# A Helical Minibinder Against a Pedobacter DUF892 Protein

The target, a DUF892 family protein from Pedobacter, has the sequence: MKTPPNNLKDAFEALLIPSLAAELKYAKLFEQFSGLAVTAELGTVLSPARNEFDQQTERLRLLFKQLKLRPVRECLQVDEVFLSMGKEVCGYKKQQSLYKDIQIISLAKQITYHRVAIYSTLDVMASGLRADAAGLLKQSCEEIRNSAGYFSQIEQNILYPAIKGAEGAKED

The starting design, a 73-residue minibinder, has the sequence: MSKKARKRVRRALDAGHDAFSRAYRAGKSPDESLEAGLKALYAKKVRSEEEALLVEQFAGFLRWMAEQYKRQQ

Predicted structure:
């Protein structure tokens, strides 16, 4: 059990330092999700090359350099839970279906909204500390928030209509 | 749709998204980024009306993306 931080700088660093490992691990998970998606639009937007992960890791490395911080291998506990759930969603044989796409997008959205919460909190702390003059954390937060919007658009306008059609075909 | 058809569609969608994203990160406007994305999307060959329909749906998605970025400016 860790002693809680007693100043803004320590609180900020406790949240910032594990973020690089989290981004790298989520990028790998999302690439696995991208390969499993049968919904083409979902597969495309999940790929790290077409997602914001590379920008977040580059911005974090710049910020670590500016602040003279070392990254750690450990993520937050919640990140480890999400990564474990991601392994389960991918499954042993990597089977594909529209219903697995539901599991994929649900978890991808949860991870993405969690990342929004982390980066928005970091941005607020950084403002108080004057630790991010270039606004790197704000840019990251905005990009991650856009990703959440992309997932919601795909879910509502493409995935659920396809599910509804598949459910109707079974009843006929 | 066959596995080959899914791969063709996926490559077209990837090309469109990549071109959009590269243009936007290079500082292009949302409209310029959309133009680059649509050009790359349609440059990829597809072989059926089913595949073309999915490409058209994704073109709509790229237009939606451009609108989101406009609202942030």
């Amino acid at each position: 059990m860790k002693t809680p931080p007693n100043n803004l700088k320590d609180a900020f660093e406790a949240l910032l330092i594990p973020s690089l490992a989290a981004e790298l691990k989520y990028a790998k998970l999302f690439e696995q999700f991208s390969g499993l998606a049968v919904t083409a639009e979902l597969g495309t937007v999940l790929s790290p090359a077409r997602n914001e992960f590379d920008q977040q890791t580059e911005r974090l490395r710049l910020l670590f350099k500016q602040l003279k911080l070392r990254p750690v291998r450990e993520c937050l506990q919640v990140d480890e839970v999400f990564l474990s759930m991601g392994k389960e969603v991918c499954g042993y044989k990597k089977q594909q279906s529209l219903y697995k796409d539901i599991q994929i997008i649900s978890l991808a959205k949860q991870i993405t909204y969690h990342r929004v919460a982390i980066y928005s909190t970091l941005d607020v702390m950084a403002s108080g500390l004057r630790a991010d003059a270039a606004g790197l954390l704000k840019q990251s937060c905005e990009e991650i928030r856009n990703s959440a919007g992309y997932f919601s658009q795909i879910e509502q306008n493409i995935l659920y209509p396809a599910i509804k059609g598949a459910e109707g075909a079974k009843e006929d | 749709m066959s596995k080959k058809a899914r791969k063709r569609v996926r490559r077209a969608l990837d090309a469109g998204h990549d071109a959009f994203s590269r243009a936007y990160r290079a500082g292009k406007s949302p409209d310029e980024s959309l133009e680059a994305g649509l050009k790359a999307l349609y440059a990829k060959k597809v072989r059926s009306e089913e595949e073309a329909l999915l490409v058209e749906q994704f073109a709509g998605f790229l237009r939606w993306m451009a609108e989101q970025y406009k609202r942030q400016q």

The site is largely helical. Helix 1 of the binder lies along the target stretch that includes S34, A40, E41, T44 and R50, while helix 3 reaches from target E41 and V45 to a patch formed by N146, G149, Y150, Q153 and I154. All structures here are computed, and every statement about binding is a prediction drawn from a modelled interface, not a measurement. Each step makes one mutation in the parent, the best design up to that point, and ranks the variant against it.

## Helix 1 and the surface around target T44 and R50

If H17F were made in the starting design, binding would probably be greatly improved. The binder's histidine rests against target T44 and R50. Phenylalanine keeps those contacts and also reaches target V45 and Y150, while binder Y69 gains packing against target N146. A fully nonpolar ring seems better suited than a polar imidazole to a surface lined by valine and tyrosine. The H17F variant becomes the parent.

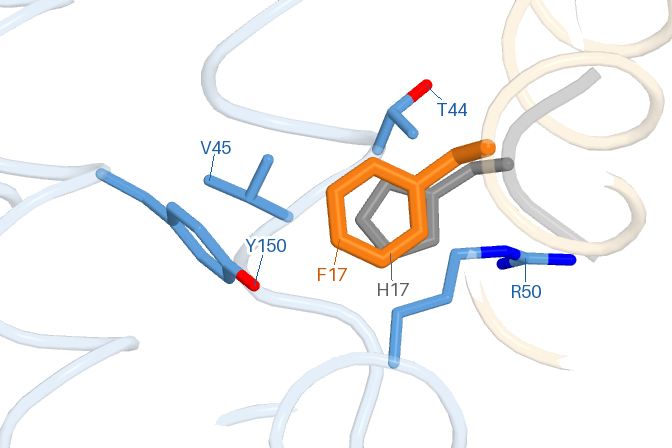
H17F beside target T44, V45, R50 and Y150, with the old side chain in gray, the new one in orange and target residues in blue. Each close-up shows one of several predicted models, with close polar atoms joined by dashes; the discussion ignores those that don't recur across predictions.

Predicted binding after F17K is far worse than that of the parent. The phenylalanine sits among target T44, V45, R50 and Y150, whereas the lysine variant cannot be placed on the target with confidence. Plausibly, the mutation both removes the ring and brings a positive charge into a largely nonpolar spot beside target R50.

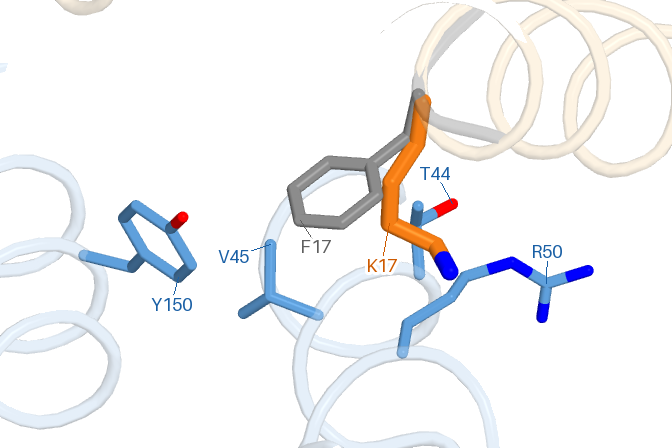
F17K laid onto the parent's pose, with target T44, V45, R50 and Y150.

Against the parent, D14F likely loses on binding by a wide margin. Binder D14 hydrogen-bonds to target T44 and forms a salt bridge with target R50, against which it also packs. Phenylalanine retains only the packing. Nearby, binder R10 gives up its contacts with target G43 and a hydrogen bond to S34, gaining one to the backbone of A37, and binder F58 now touches target T44. These additions apparently cannot make up for the lost polar interactions.

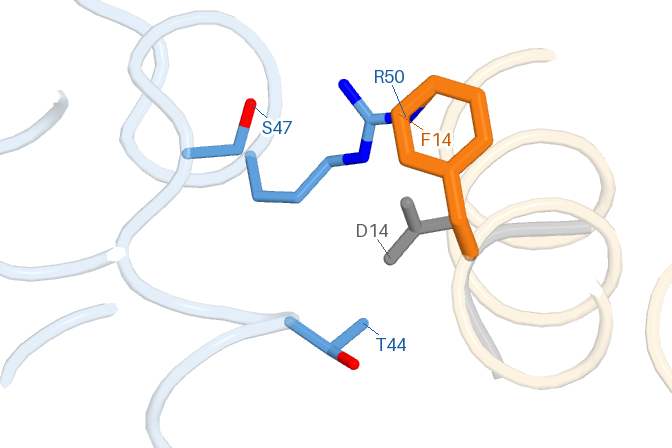
D14F with target T44, S47 and R50.

The R10E variant is predicted to be a far worse binder than the parent. Binder R10 hydrogen-bonds to the target backbone at S34 and G43 and to the side chains of S34 and T44, and it lies against A40 and G43. With glutamate, no reliable binding mode emerges. Reversing the charge might have relieved repulsion from nearby target R50, but a carboxylate cannot donate hydrogen bonds to backbone carbonyls, and that role appears to matter more.

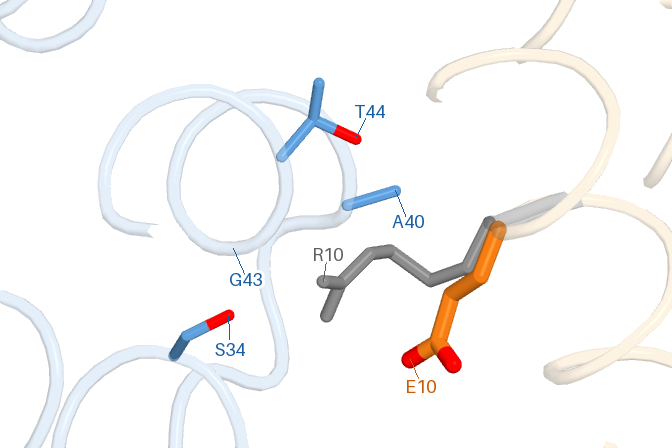
R10E laid onto the parent's pose, with target S34, A40, G43 and T44.

If F17Y were made, binding would probably be severely compromised. Tyrosine preserves the packing against target T44, V45, R50 and Y150 and adds a hydrogen bond to the backbone of R50, although binder Y69 loses its packing against target N146. These contacts do not account for so large a drop. One possibility is that burying the hydroxyl costs more than its hydrogen bond returns, which would agree with phenylalanine also outranking histidine and lysine here.

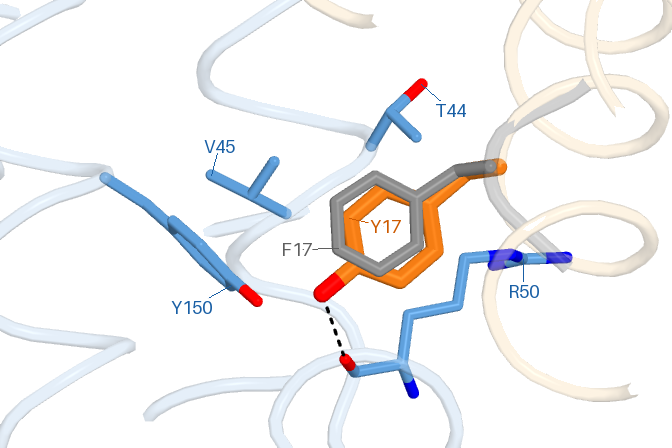
F17Y with target T44, V45, R50 and Y150.

Computed binding after R25K is about on par with that of the parent. In this parent, binder R25 only grazes E52 in a target loop, whereas lysine forms a salt bridge with it. An ion pair at the edge of an interface competes with water and often contributes little, which may be the case here. The parent keeps its arginine.

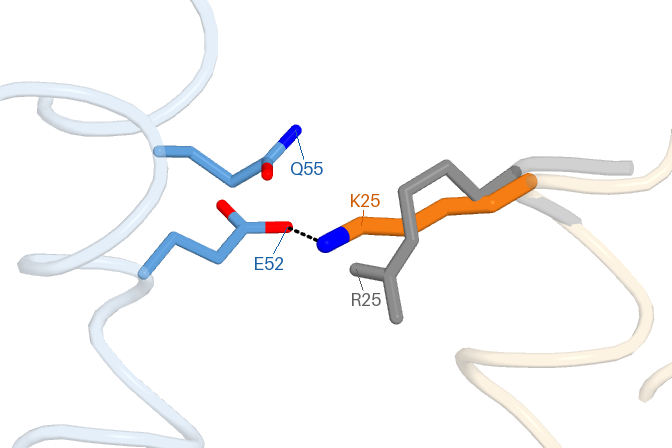
R25K with target E52 and Q55.

## Along target A40, E41 and T44

Set against the parent, L13Q likely loses heavily on binding. Binder L13 lies across target A40, E41 and T44, and the glutamine variant has no dependable position on the target. Glutamine is broadly similar to leucine in size, so the probable difficulty is its polar amide, which would face the methyl and methylene groups of those residues.

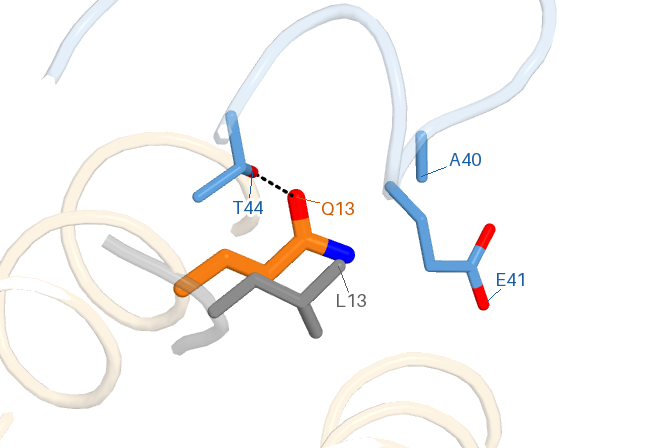
L13Q with target A40, E41 and T44.

The L13F variant is expected to bind the target much more weakly than the parent. Leucine's fit against target A40, E41 and T44 gives way to a complex too uncertain for contacts to be read. Since phenylalanine is also hydrophobic, nonpolar character alone seems insufficient here, and the larger, rigid ring may not fit where the branched side chain does.

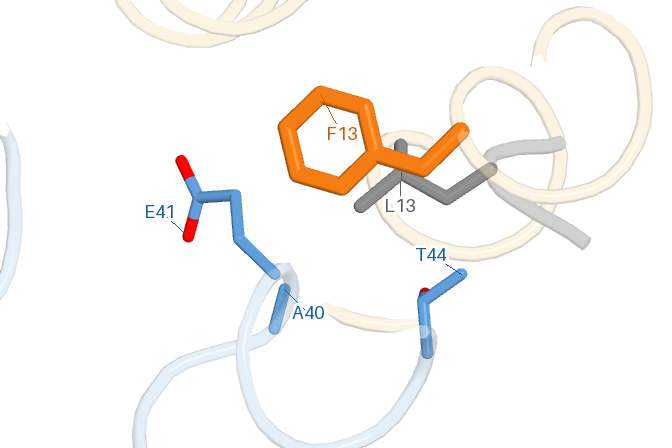
L13F with target A40, E41 and T44.

Were F58E made, binding would probably suffer greatly. F58, on binder helix 3, rests against target E41, and the modelling finds no convincing arrangement for the glutamate variant. The mutation removes an aromatic surface and would set one carboxylate next to another. Either effect could be responsible, and this step does not separate them.

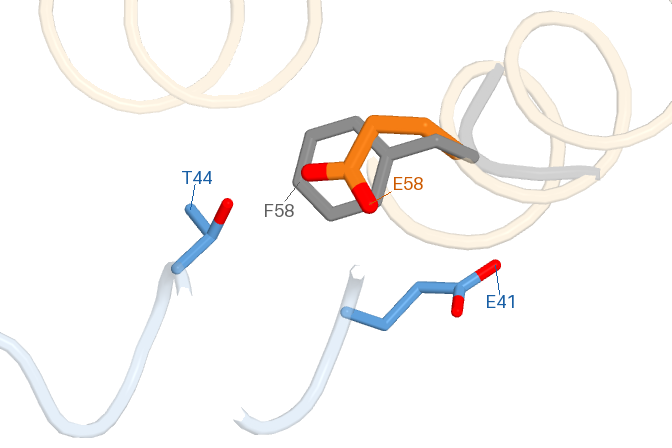
F58E laid onto the parent's pose, with target E41 and T44.

Modelled binding after D14Y is far poorer than that of the parent. Tyrosine touches target T44 but reproduces neither the aspartate's hydrogen bond to it nor its salt bridge with target R50. Binder D18 also loses its salt bridge with R50, and binder R10, no longer near that arginine, loses its hydrogen bond to T44. As with phenylalanine, a bulky ring at position 14 seems to unsettle the surrounding polar network.

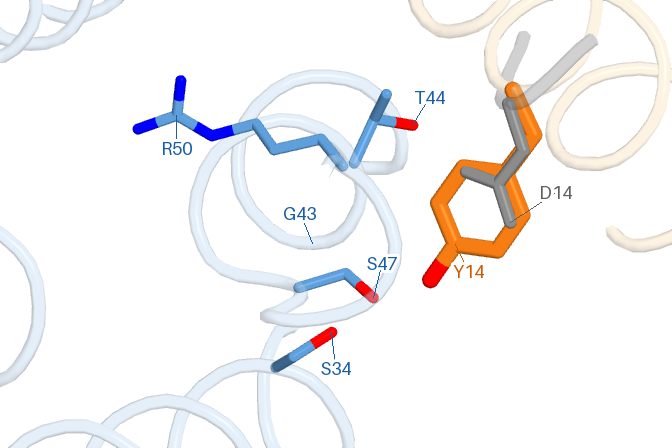
D14Y with target S34, G43, T44, S47 and R50.

Against the parent, L13D likely gives up a great deal of binding. The leucine that covers target A40, E41 and T44 is gone, and the variant's placement is unresolved. Aspartate is shorter, costly to strip of water and liable to be repelled by target E41. Together with the glutamine and phenylalanine variants, this suggests that position 13 needs both the nonpolar character and the shape of leucine.

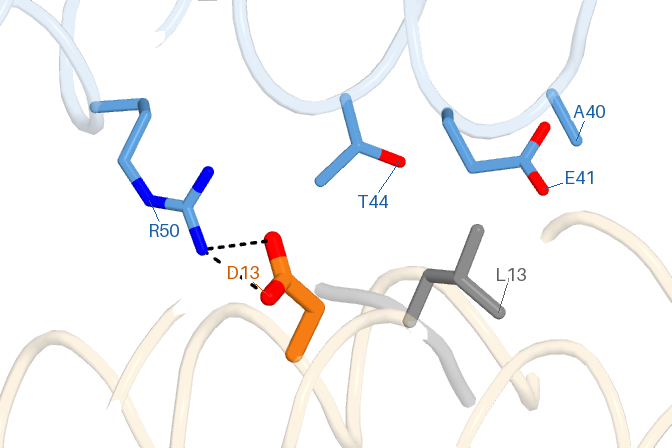
L13D with target A40, E41, T44 and R50.

The D14L variant is predicted to be a much poorer binder than the parent. Leucine contacts target T44 and R50 but cannot supply the aspartate's hydrogen bond or salt bridge. Binder F58 gains contact with T44, while binder R10 loses its packing against target A40, its hydrogen bond to T44 and its proximity to R50. Because an aliphatic residue fares badly just as the aromatic ones do, the missing carboxylate is a likelier common cause than ring bulk. Its charge may also help binder R10 and target R50 sit close together.

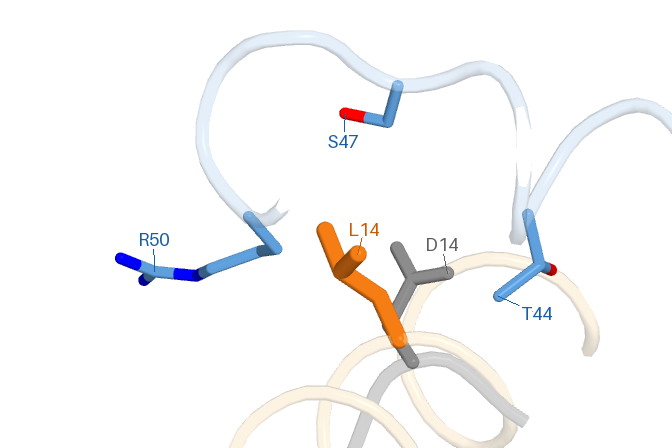
D14L with target T44, S47 and R50.

## Helix 3, from target E41 to the Y150 patch

If L54T were made, binding would probably be improved. Binder L54 only brushes target E41, and threonine makes similarly marginal contact with A40 and E41. Elsewhere, binder Q57 loses its packing against target I158. The contacts do not explain the gain, though a smaller, more polar side chain may be easier to accommodate beside the target's glutamate. The mutation is carried forward, making H17F+L54T the parent.

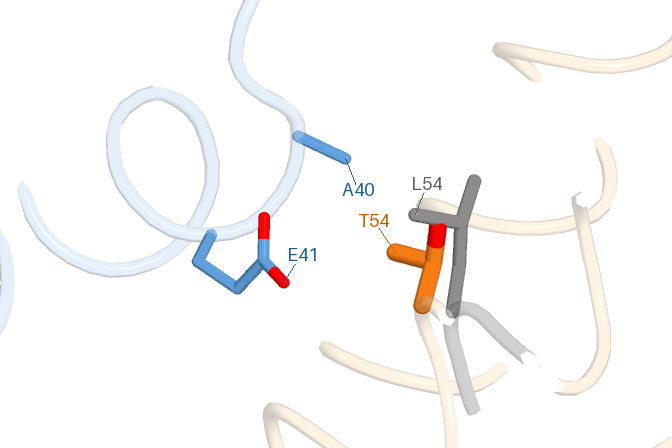
L54T with target A40 and E41.

Predicted binding after F61Y is far worse than that of the new parent. Both rings lie against target V45, Y150, Q153 and I154, but in the variant binder Q57 loses its hydrogen bond to target E41. That loss may contribute, as may the cost of placing a hydroxyl in a mostly hydrophobic patch. As at position 17, keeping the same neighbours does not make tyrosine equivalent to phenylalanine.

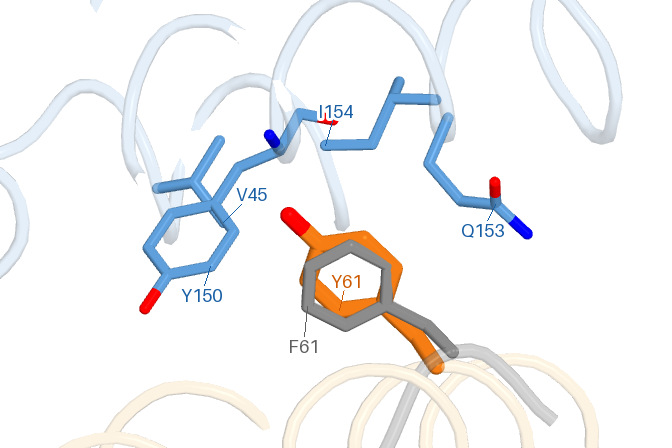
F61Y with target V45, Y150, Q153 and I154.

Against the parent, Q68L likely comes close to a tie on binding. Binder Q68 has no persistent contact with the target, whereas leucine settles against target N146. A nonpolar side chain presumably gains little from meeting a polar asparagine at the margin of the site. The mutation is not retained.

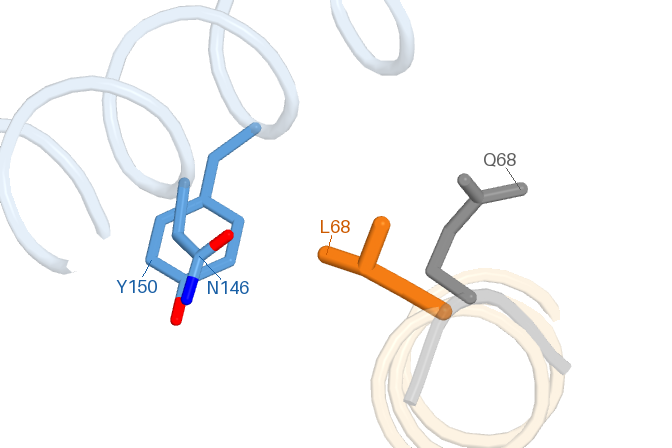
Q68L with target N146 and Y150.

The G60R variant is expected to be about as good a binder as the parent. Neither glycine nor arginine engages the target consistently, although binder Q57 regains its packing against target I158. Position 60 appears to lie outside the contact surface, which would explain why so large a change in size and charge is tolerated. The parent is unchanged.

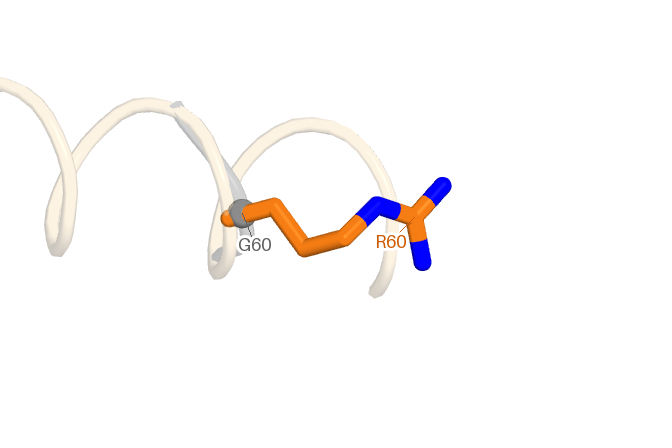
G60R on the binder, with no target residue close enough to be drawn.

## The interface as a whole

The best design in the series is H17F+L54T. Its interface is modelled with confidence, and it is predicted to bind far better than the starting design.

Its sequence is: MSKKARKRVRRALDAGFDAFSRAYRAGKSPDESLEAGLKALYAKKVRSEEEALTVEQFAGFLRWMAEQYKRQQ

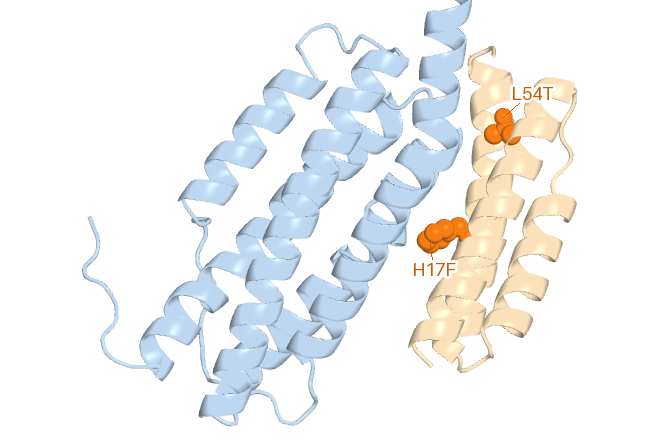
The whole final complex, with the target in pale blue, the binder in pale orange and the side chains that differ from the start as orange spheres.

The predictions favor a binder with a closely fitted nonpolar centre. Phenylalanines at binder positions 17 and 61 converge from different helices on target V45 and Y150, leucine at 13 covers target A40, E41 and T44, and phenylalanine at 58 rests against E41. Beside this centre, they favor specific polar partners: arginine at 10 to donate hydrogen bonds around target S34 and G43, and aspartate at 14 to engage target T44 and R50.

In the final model, binder D18 also pairs with target R50, binder Q57 hydrogen-bonds to target E41, and binder W64, M65, Y69 and Q72 line the target helix from N146 to Q153. These positions are not varied, so their preferences remain open. At the periphery, threonine is favored over leucine at binder position 54, while the mutations tried at 25, 60 and 68 make little predicted difference.

The predictions argue against tyrosine at binder positions 17 and 61, polar or charged residues at 13 and 17, an aromatic ring at 13, glutamate at 10 or 58, and hydrophobic replacements for the aspartate at 14. They favor nonpolar side chains of matching size in the centre, with the charged network around target T44 and R50 left intact.